# Swapping side chains on a minibinder for an AbrB/MazE/SpoVT protein

Our target was a bacterial AbrB/MazE/SpoVT family DNA-binding domain-containing protein.

Target sequence: MKNEFEDDLIIVPVPPLVAVLLNLEKKKGSSLTEGEVLEARDNAVCIALPKGVCDAIAESRGYNDIDPERAWEEWVEIRSSLQAGSDS

Starting binder: QKYKYGKNVFAVGSGVPLEELRKILKEILKAVDEQYKNYEFYEDIKKEAKKELRIILKVFEKLAQ

Predicted structure:
Amino acid sequence: MKNEFEDDLIIVPVPPLVAVLLNLEKKKGSSLTEGEVLEARDNAVCIALPKGVCDAIAESRGYNDIDPERAWEEWVEIRSSLQAGSDS
Amino acid sequence: QKYKYGKNVFAVGSGVPLEELRKILKEILKAVDEQYKNYEFYEDIKKEAKKELRIILKVFEKLAQ
């Protein structure tokens, strides 16, 4: 029984999903739809890693990636904060 | 098909030897190349992917000390 991988392993998109979405939106020239965000998430290449490793990676990266389980909600939040000086 | 996300998912345990990790990271980069090679923003995506993979490797190298 493989109980360990879902309890302790976190799915990490490579590159970070937020980076994919920012680039996709920039090239599109308009806001991404929910469907486009979820499709990008579903097509991402991912590595599943222990939580402690994921935390260290996020710290080194300098920001948290979008949670794939809440991809649309978190993307909407990021879009809102772009006017506050987030990178583009 | 279900609520699974991610087209290719590579699982790495905390005890993985660094040599095996390096092979897995190379396979991940190949998968990124296949996924995004026809996209207009491919070079930006590849740059971000390499950056992420290097961070992953450095974290595991630190754990191995």
């Amino acid at each position: 029984m493989k109980n360990e991988f879902e309890d302790d392993l976190i799915i990490v998109p490579v590159p970070p999903l937020v980076a994919v979405l920012l680039n996709l939106e920039k090239k599109k020239g308009s806001s991404l739809t929910e469907g486009e965000v979820l499709e990008a998430r579903d097509n991402a290449v991912c590595i599943a890693l222990p939580k402690g490793v994921c935390d260290a990676i996020a710290e080194s990266r300098g920001y948290n990636d979008i949670d794939p389980e809440r991809a649309w909600e978190e993307w909407v939040e990021i879009r809102s904060s772009l006017q506050a000086g987030s990178d583009s | 098909q279900k609520y699974k996300y991610g087209k290719n998912v590579f699982a790495v345990g905390s005890g993985v030897p660094l040599e095996e990790l390096r092979k897995i990271l190379k396979e991940i980069l190949k998968a990124v190349d296949e996924q995004y090679k026809n996209y207009e923003f491919y070079e930006d995506i590849k740059k971000e992917a390499k950056k992420e993979l290097r961070i992953i490797l450095k974290v595991f190298e630190k754990l191995a000390q």

Every structure and outcome here came from a computer prediction, and none was measured at the bench.

## Round 1: V59I and F60Y

We began with V59I and F60Y in the binder's second helix, and the pair came out level with the starting design. Ile59 touched the target's Val53, Ala56 and Ile57, as valine had, and Tyr60 kept phenylalanine's place against Leu49 and Val53. The slightly larger side chains found no new partners, and the start remained our baseline.

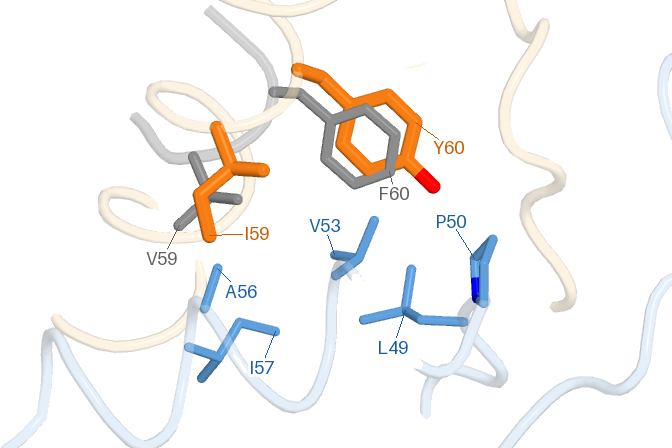
V59I and F60Y near target Leu49, Val53, Ala56 and Ile57, with old side chains gray, new ones orange and target residues blue. These views use one predicted model apiece and draw its polar contacts as dashes; the text counts only contacts that most of the models share.

## Round 2: A11I and F60Y

Next came A11I with F60Y, and the calculation favored the pair. On the binder's strand, Ile11 only grazed the target's Leu9 and Ala48, like alanine before it, while Tyr60 again met Leu49 and Val53. Nearby, binder Tyr5 gained a hydrogen bond to the backbone of target Ile11. Isoleucine suits strands and may have steadied this one, though neither swap was tested alone. Both entered the baseline.

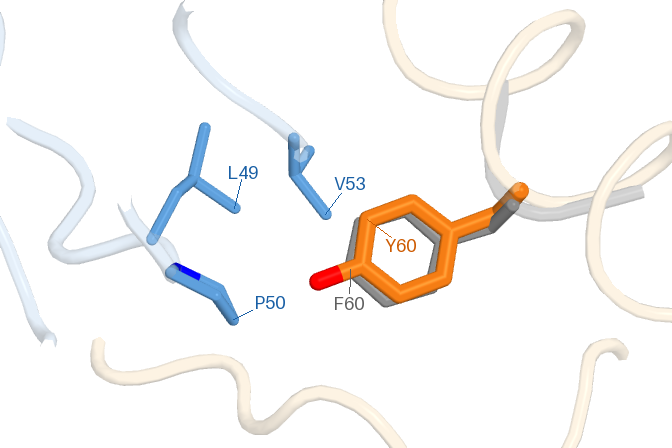
F60Y beside target Leu49, Pro50 and Val53.

## Round 3: L25Y and F41H

L25Y with F41H came out behind in the prediction and was dropped. In the binder's second helix, Phe41 had rested on the target's Asn23, Leu24 and Lys27, whereas histidine reached only Lys26. In the first helix, Leu25 had brushed target Ile47, and tyrosine found no lasting partner. Either the lost packing or a bulky ring disturbing the binder's fold could have been responsible.

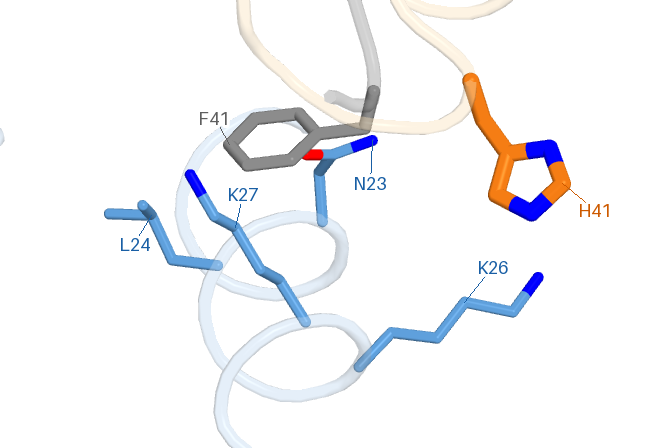
F41H among target Asn23, Leu24, Lys26 and Lys27.

## Round 4: Y5F and F41R

Y5F with F41R tied with the baseline, which stayed. The binder's loop residue Phe5 kept tyrosine's packing but, lacking the hydroxyl, lost the hydrogen bond to target Ile11. Binder Arg41 left target Leu24 and hydrogen-bonded to Asn23, while bringing its positive charge near Lys26. Gains and losses may have cancelled.

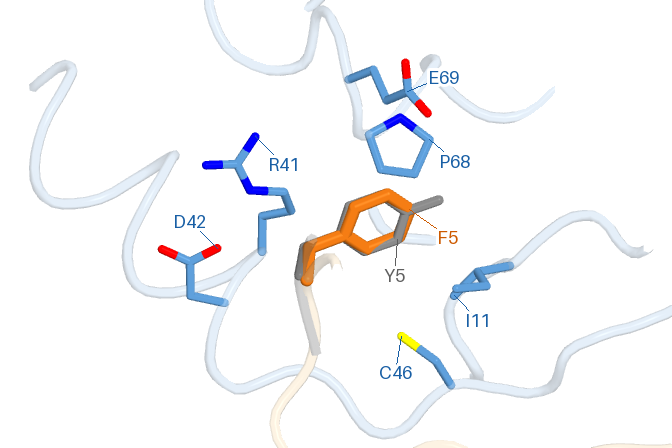
Y5F against target Ile11, Arg41, Cys46, Pro68 and Glu69.

## Round 5: Y3H and I45L

With Y3H and I45L, the prediction hardly moved, and neither was kept. Binder Tyr3 had leaned on target Ile11, which histidine scarcely reached. In the second helix, Leu45 retained isoleucine's contacts with the target's Pro15, Val20 and Asn23 and added Ala19. That largely nonpolar patch seemed to accept either aliphatic shape.

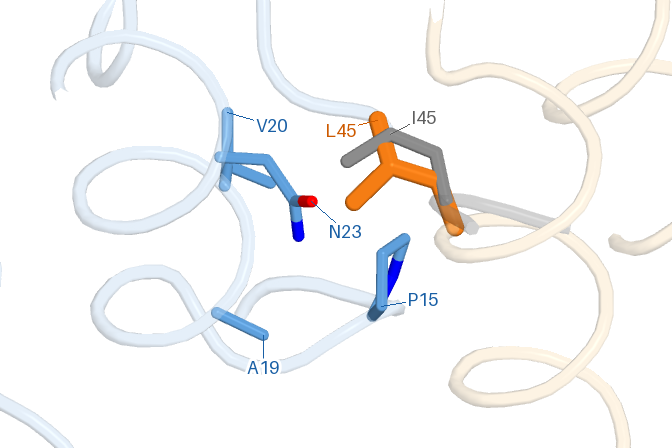
I45L facing target Pro15, Ala19, Val20 and Asn23.

## Round 6: E40A and E48Q

E40A and E48Q together made no clear difference, so the baseline stood. In the binder's loop, Ala40 still touched target Lys27 but could not form glutamate's salt bridge. On the second helix, Gln48 kept target Ala19 and let go of Pro15. Apparently neither charge was essential; salt bridges exposed to water often contribute little.

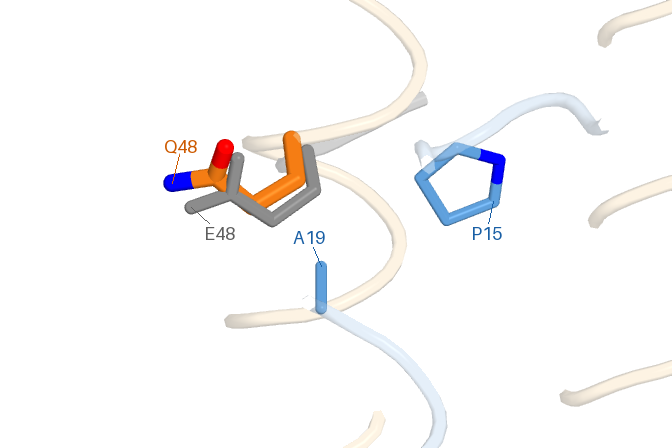
E48Q next to target Pro15 and Ala19.

## Round 7: F41S and Y60A

Now consider F41S with Y60A, which came out ahead and became the baseline. Binder Ser41 gave up the ring's contacts with target Leu24 and Lys27, but stayed against Asn23 and hydrogen-bonded to its backbone. Ala60 lost touch with target Leu49 and Val53. So both rings were dispensable in the model. The new hydrogen bond may have helped, but we cannot divide the credit between the swaps.

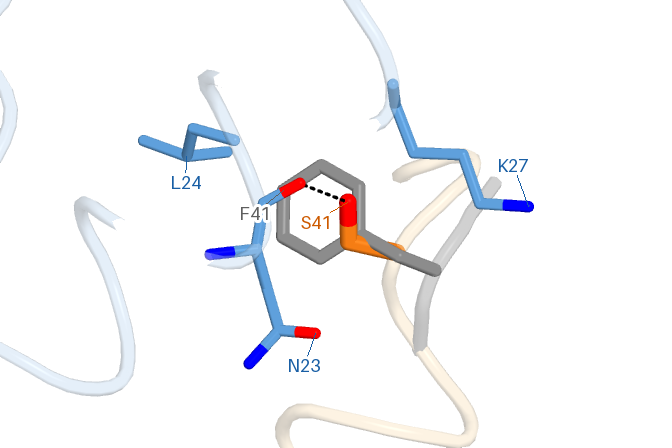
F41S alongside target Asn23, Leu24 and Lys27.

## Round 8: G13D and I45E

The calculation disfavored G13D with I45E, and both were discarded. Binder Gly13, in a loop, had no regular partner, and aspartate skimmed the target's Asp7, Leu9 and Pro50. Glu45 traded isoleucine's contact with target Pro15 for Val20 and a hydrogen bond to Asn23. Placing a charge on that greasy patch may have been costly, as may losing glycine's flexibility or approaching another aspartate.

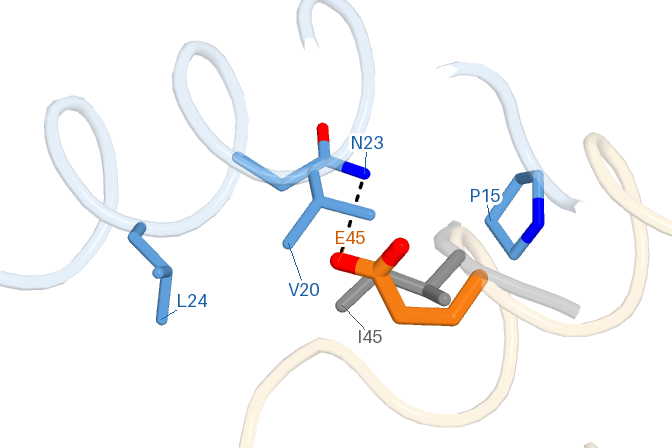
I45E near target Pro15, Val20, Asn23 and Leu24.

## Round 9: S41M and E52L

S41M with E52L fell far behind the baseline in the prediction. Binder Met41 lost serine's hydrogen bond to target Asn23 and lay against Lys26. Midway along the second helix, Glu52 had touched the target's Val14 and Pro16 while forming a salt bridge with Arg61. Leucine preserved the packing without the bridge. Two polar links vanished together, and either loss could have mattered.

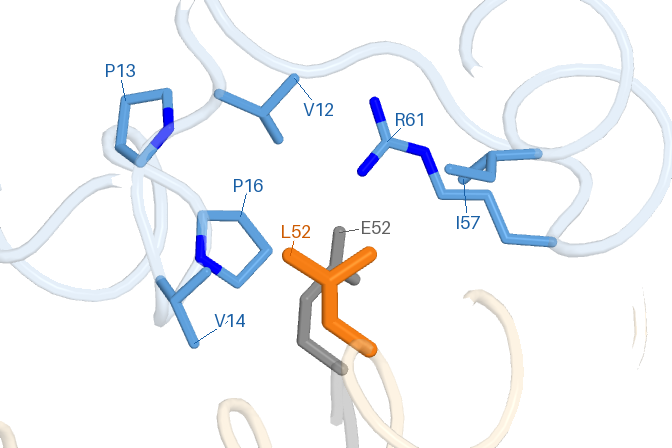
E52L amid target Val14, Pro16, Ile57 and Arg61.

## Round 10: E52N and I55L

E52N with I55L was strongly disfavored, leaving the baseline unchanged. Binder Leu55 met the target's Ile57 and Arg61 just as isoleucine had. Asn52 hydrogen-bonded to target Arg61 and the backbone of Val14, but gave up glutamate's salt bridge and packing. That suggested that hydrogen bonds from a short, neutral side chain were a poor substitute, although the leucine may have contributed.

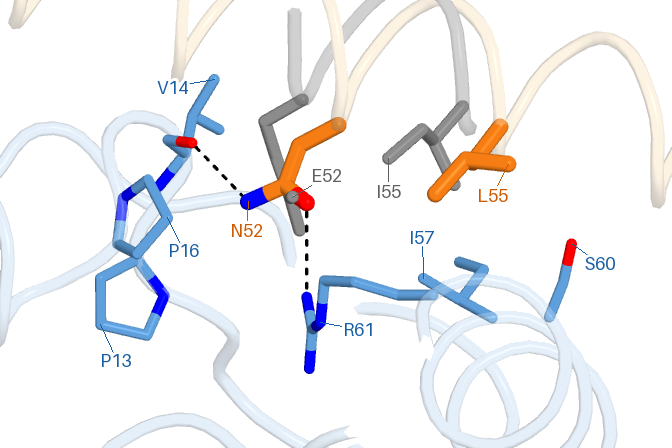
E52N and I55L with target Val14, Pro16, Ile57 and Arg61.

## Round 11: N8E and K46R

N8E with K46R was favored by the calculation, and both were carried forward. On the binder's strand, Glu8 made the same backbone hydrogen bond to target Cys46 that asparagine had. At position 46 in the second helix, neither lysine nor arginine engaged the target consistently. The contacts did not explain this gain.

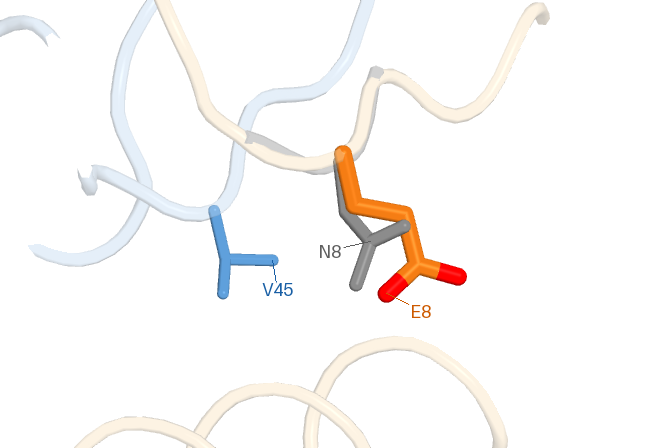
N8E beside target Val45.

## Round 12: E8G and F10L

E8G with F10L came out far behind this new baseline. Binder Gly8 lost the backbone hydrogen bond to target Cys46. Leu10 kept its backbone bonds to the target's Cys46 and Ala48 but lost phenylalanine's packing against Val45. Just upstream, binder Gly6 and Lys7 lost backbone bonds to target Arg41 and Asp42. Glycine is flexible and a poor strand former, so the pairing may have frayed, perhaps helped along by the missing ring.

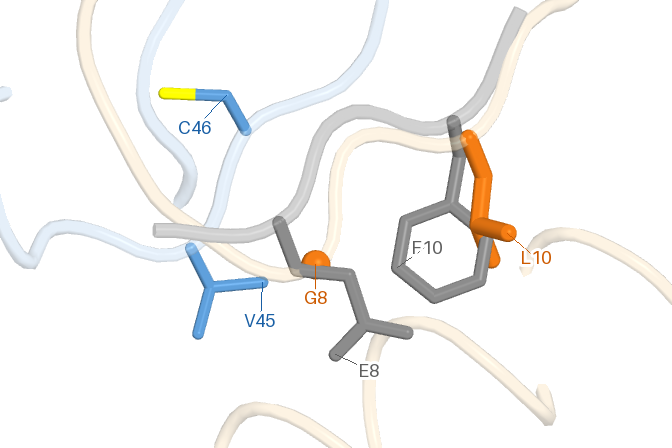
E8G and F10L opposite target Val45 and Cys46.

## Round 13: S14E and D44E

S14E with D44E finished even with the baseline and was not adopted. In the binder's loop, Glu14 settled against target Pro50, which serine had only brushed. On the second helix, Glu44 formed a salt bridge with target Lys27, where aspartate had just grazed Asn23. Notice that added contacts brought no clear predicted benefit.

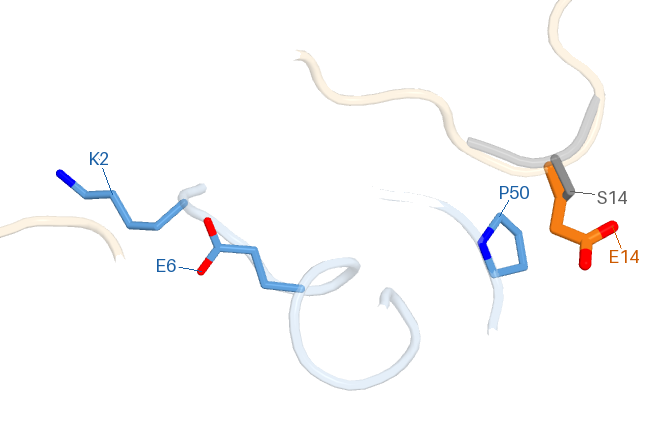
S14E near target Lys2, Glu6 and Pro50.

## Round 14: S14K and I55Y

For S14K with I55Y, the calculation showed no real preference, and the baseline held. Binder Lys14 lay on target Pro50 as glutamate had, so that site seemed indifferent to charge. Tyr55 kept target Arg61 while exchanging Ile57 for Ser60, suggesting room for a ring at this end of the helix.

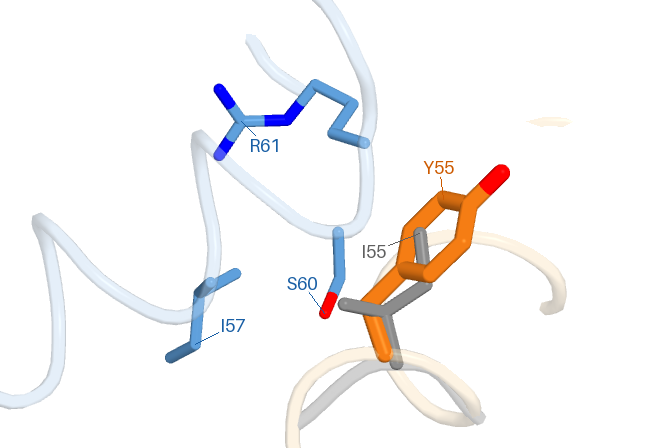
I55Y alongside target Ile57, Ser60 and Arg61.

## Round 15: S41N and I56Y

S41N with I56Y came out behind and was set aside. Binder Asn41 reproduced serine's contacts with target Asn23, including the hydrogen bond. Tyr56 kept isoleucine's partners, target Ile47 and Ile57, and added Leu49 and Val53. Meanwhile, binder Val12 lost target Leu49, and binder Ile28 lost target Val14. The larger ring may have crowded its neighbors off this hydrophobic surface, though it was not tested alone.

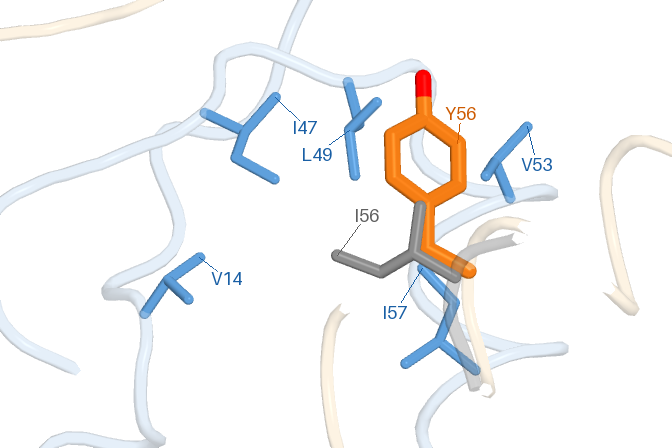
I56Y among target Val14, Ile47, Leu49, Val53 and Ile57.

## Round 16: L25G and A49P

The calculation heavily disfavored L25G with A49P, and neither was retained. Binder Gly25 lost leucine's faint contact with target Ile47, while Pro49 sat on target Pro15 as alanine had. Along the second helix, Ser41 lost its hydrogen bond, and Glu48 and Leu53 parted from target Ala19 and Val14, respectively. Glycine and proline both tend to destabilize helices, so a disturbed fold was a plausible cause.

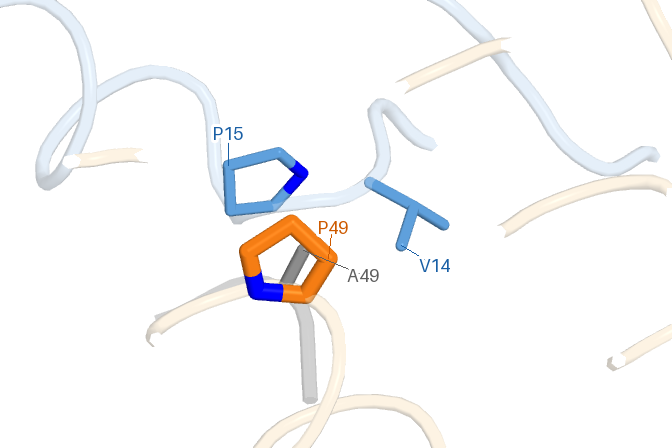
A49P against target Val14 and Pro15.

## Round 17: S41D and E52Y

S41D with E52Y landed far behind the baseline in the prediction. Binder Asp41 exchanged the hydrogen bond to target Asn23 for a salt bridge with Lys26. Tyr52 spread across the target's Val12, Val14, Pro16 and Ile57, but had no charge to offer Arg61. Broader packing apparently could not make up for the polar links that were lost.

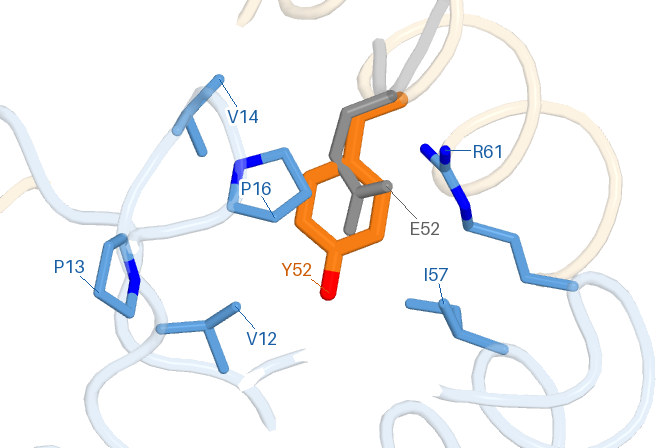
E52Y amid target Val12, Val14, Pro16, Ile57 and Arg61.

## Round 18: I45L and E52D

I45L with E52D was disfavored by a wide margin and was not kept. Binder Leu45 added target Ala19 and Asn23 to Pro15 and Val20, while nearby binder Ser41 lost hold of Asn23. Asp52 retained the salt bridge to target Arg61, but shifted its packing from Val14 and Pro16 to Ile57 and Arg61. Because I45L had been tolerated on an earlier baseline, suspicion fell on the shorter acid: glutamate's reach probably mattered along with its charge.

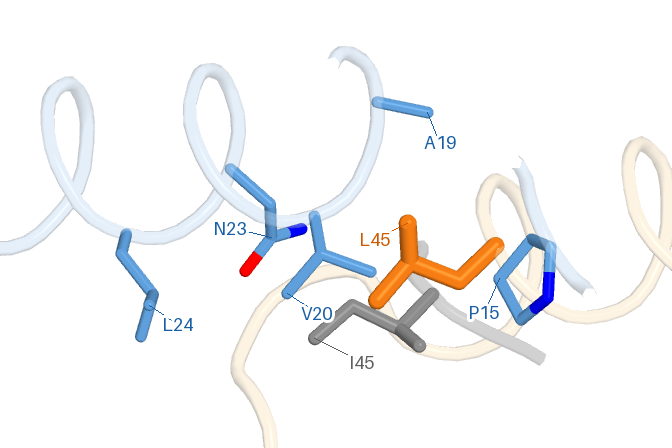
I45L beside target Pro15, Ala19, Val20, Asn23 and Leu24.

## The resulting design: N8E, A11I, F41S, K46R and F60A

The best design overall was the baseline set in round 11. It came out far ahead of the start, and its interface was predicted with confidence.

Final binder: QKYKYGKEVFIVGSGVPLEELRKILKEILKAVDEQYKNYESYEDIRKEAKKELRIILKVAEKLAQ

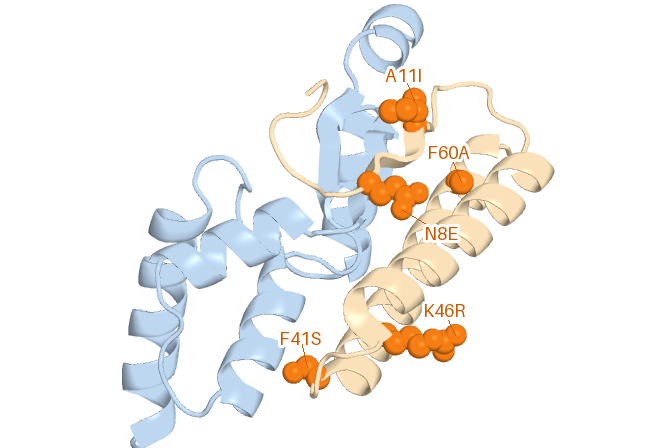
The whole final complex, with the target pale blue, the binder pale orange and side chains that differ from the start as orange spheres.

So what did this target want? First, the predictions favored a binder loop and strand, positions 6 to 12, paired backbone to backbone with the target between Arg41 and Ala48. Binder Phe10 covered target Val45, binder Val12 covered Ile47 and Leu49, and either tyrosine or phenylalanine served at position 5.

Second, they favored modestly sized nonpolar side chains on the helices: Ile28 and Leu53 against target Val14, Ile45 and Ala49 against target Pro15, and Ile56 against target Ile47 and Ile57.

Third, they favored glutamate at binder position 52, able both to lie on target Val14 and Pro16 and to pair with Arg61. Every design that replaced it fell far behind, though always with a second swap. Serine at 41, bonded to target Asn23, together with alanine at 60, was preferred over aromatic rings. Ile11, Glu8 and Arg46 also arrived in favored pairs, for reasons their own contacts left open.

With the same caution about paired swaps, the predictions argued against glycine in the strand, glycine or proline within the helices, an acid at position 45 and a bulky ring at 56. Extra peripheral contacts, such as those from binder positions 14 and 44, brought no clear gain in predicted binding.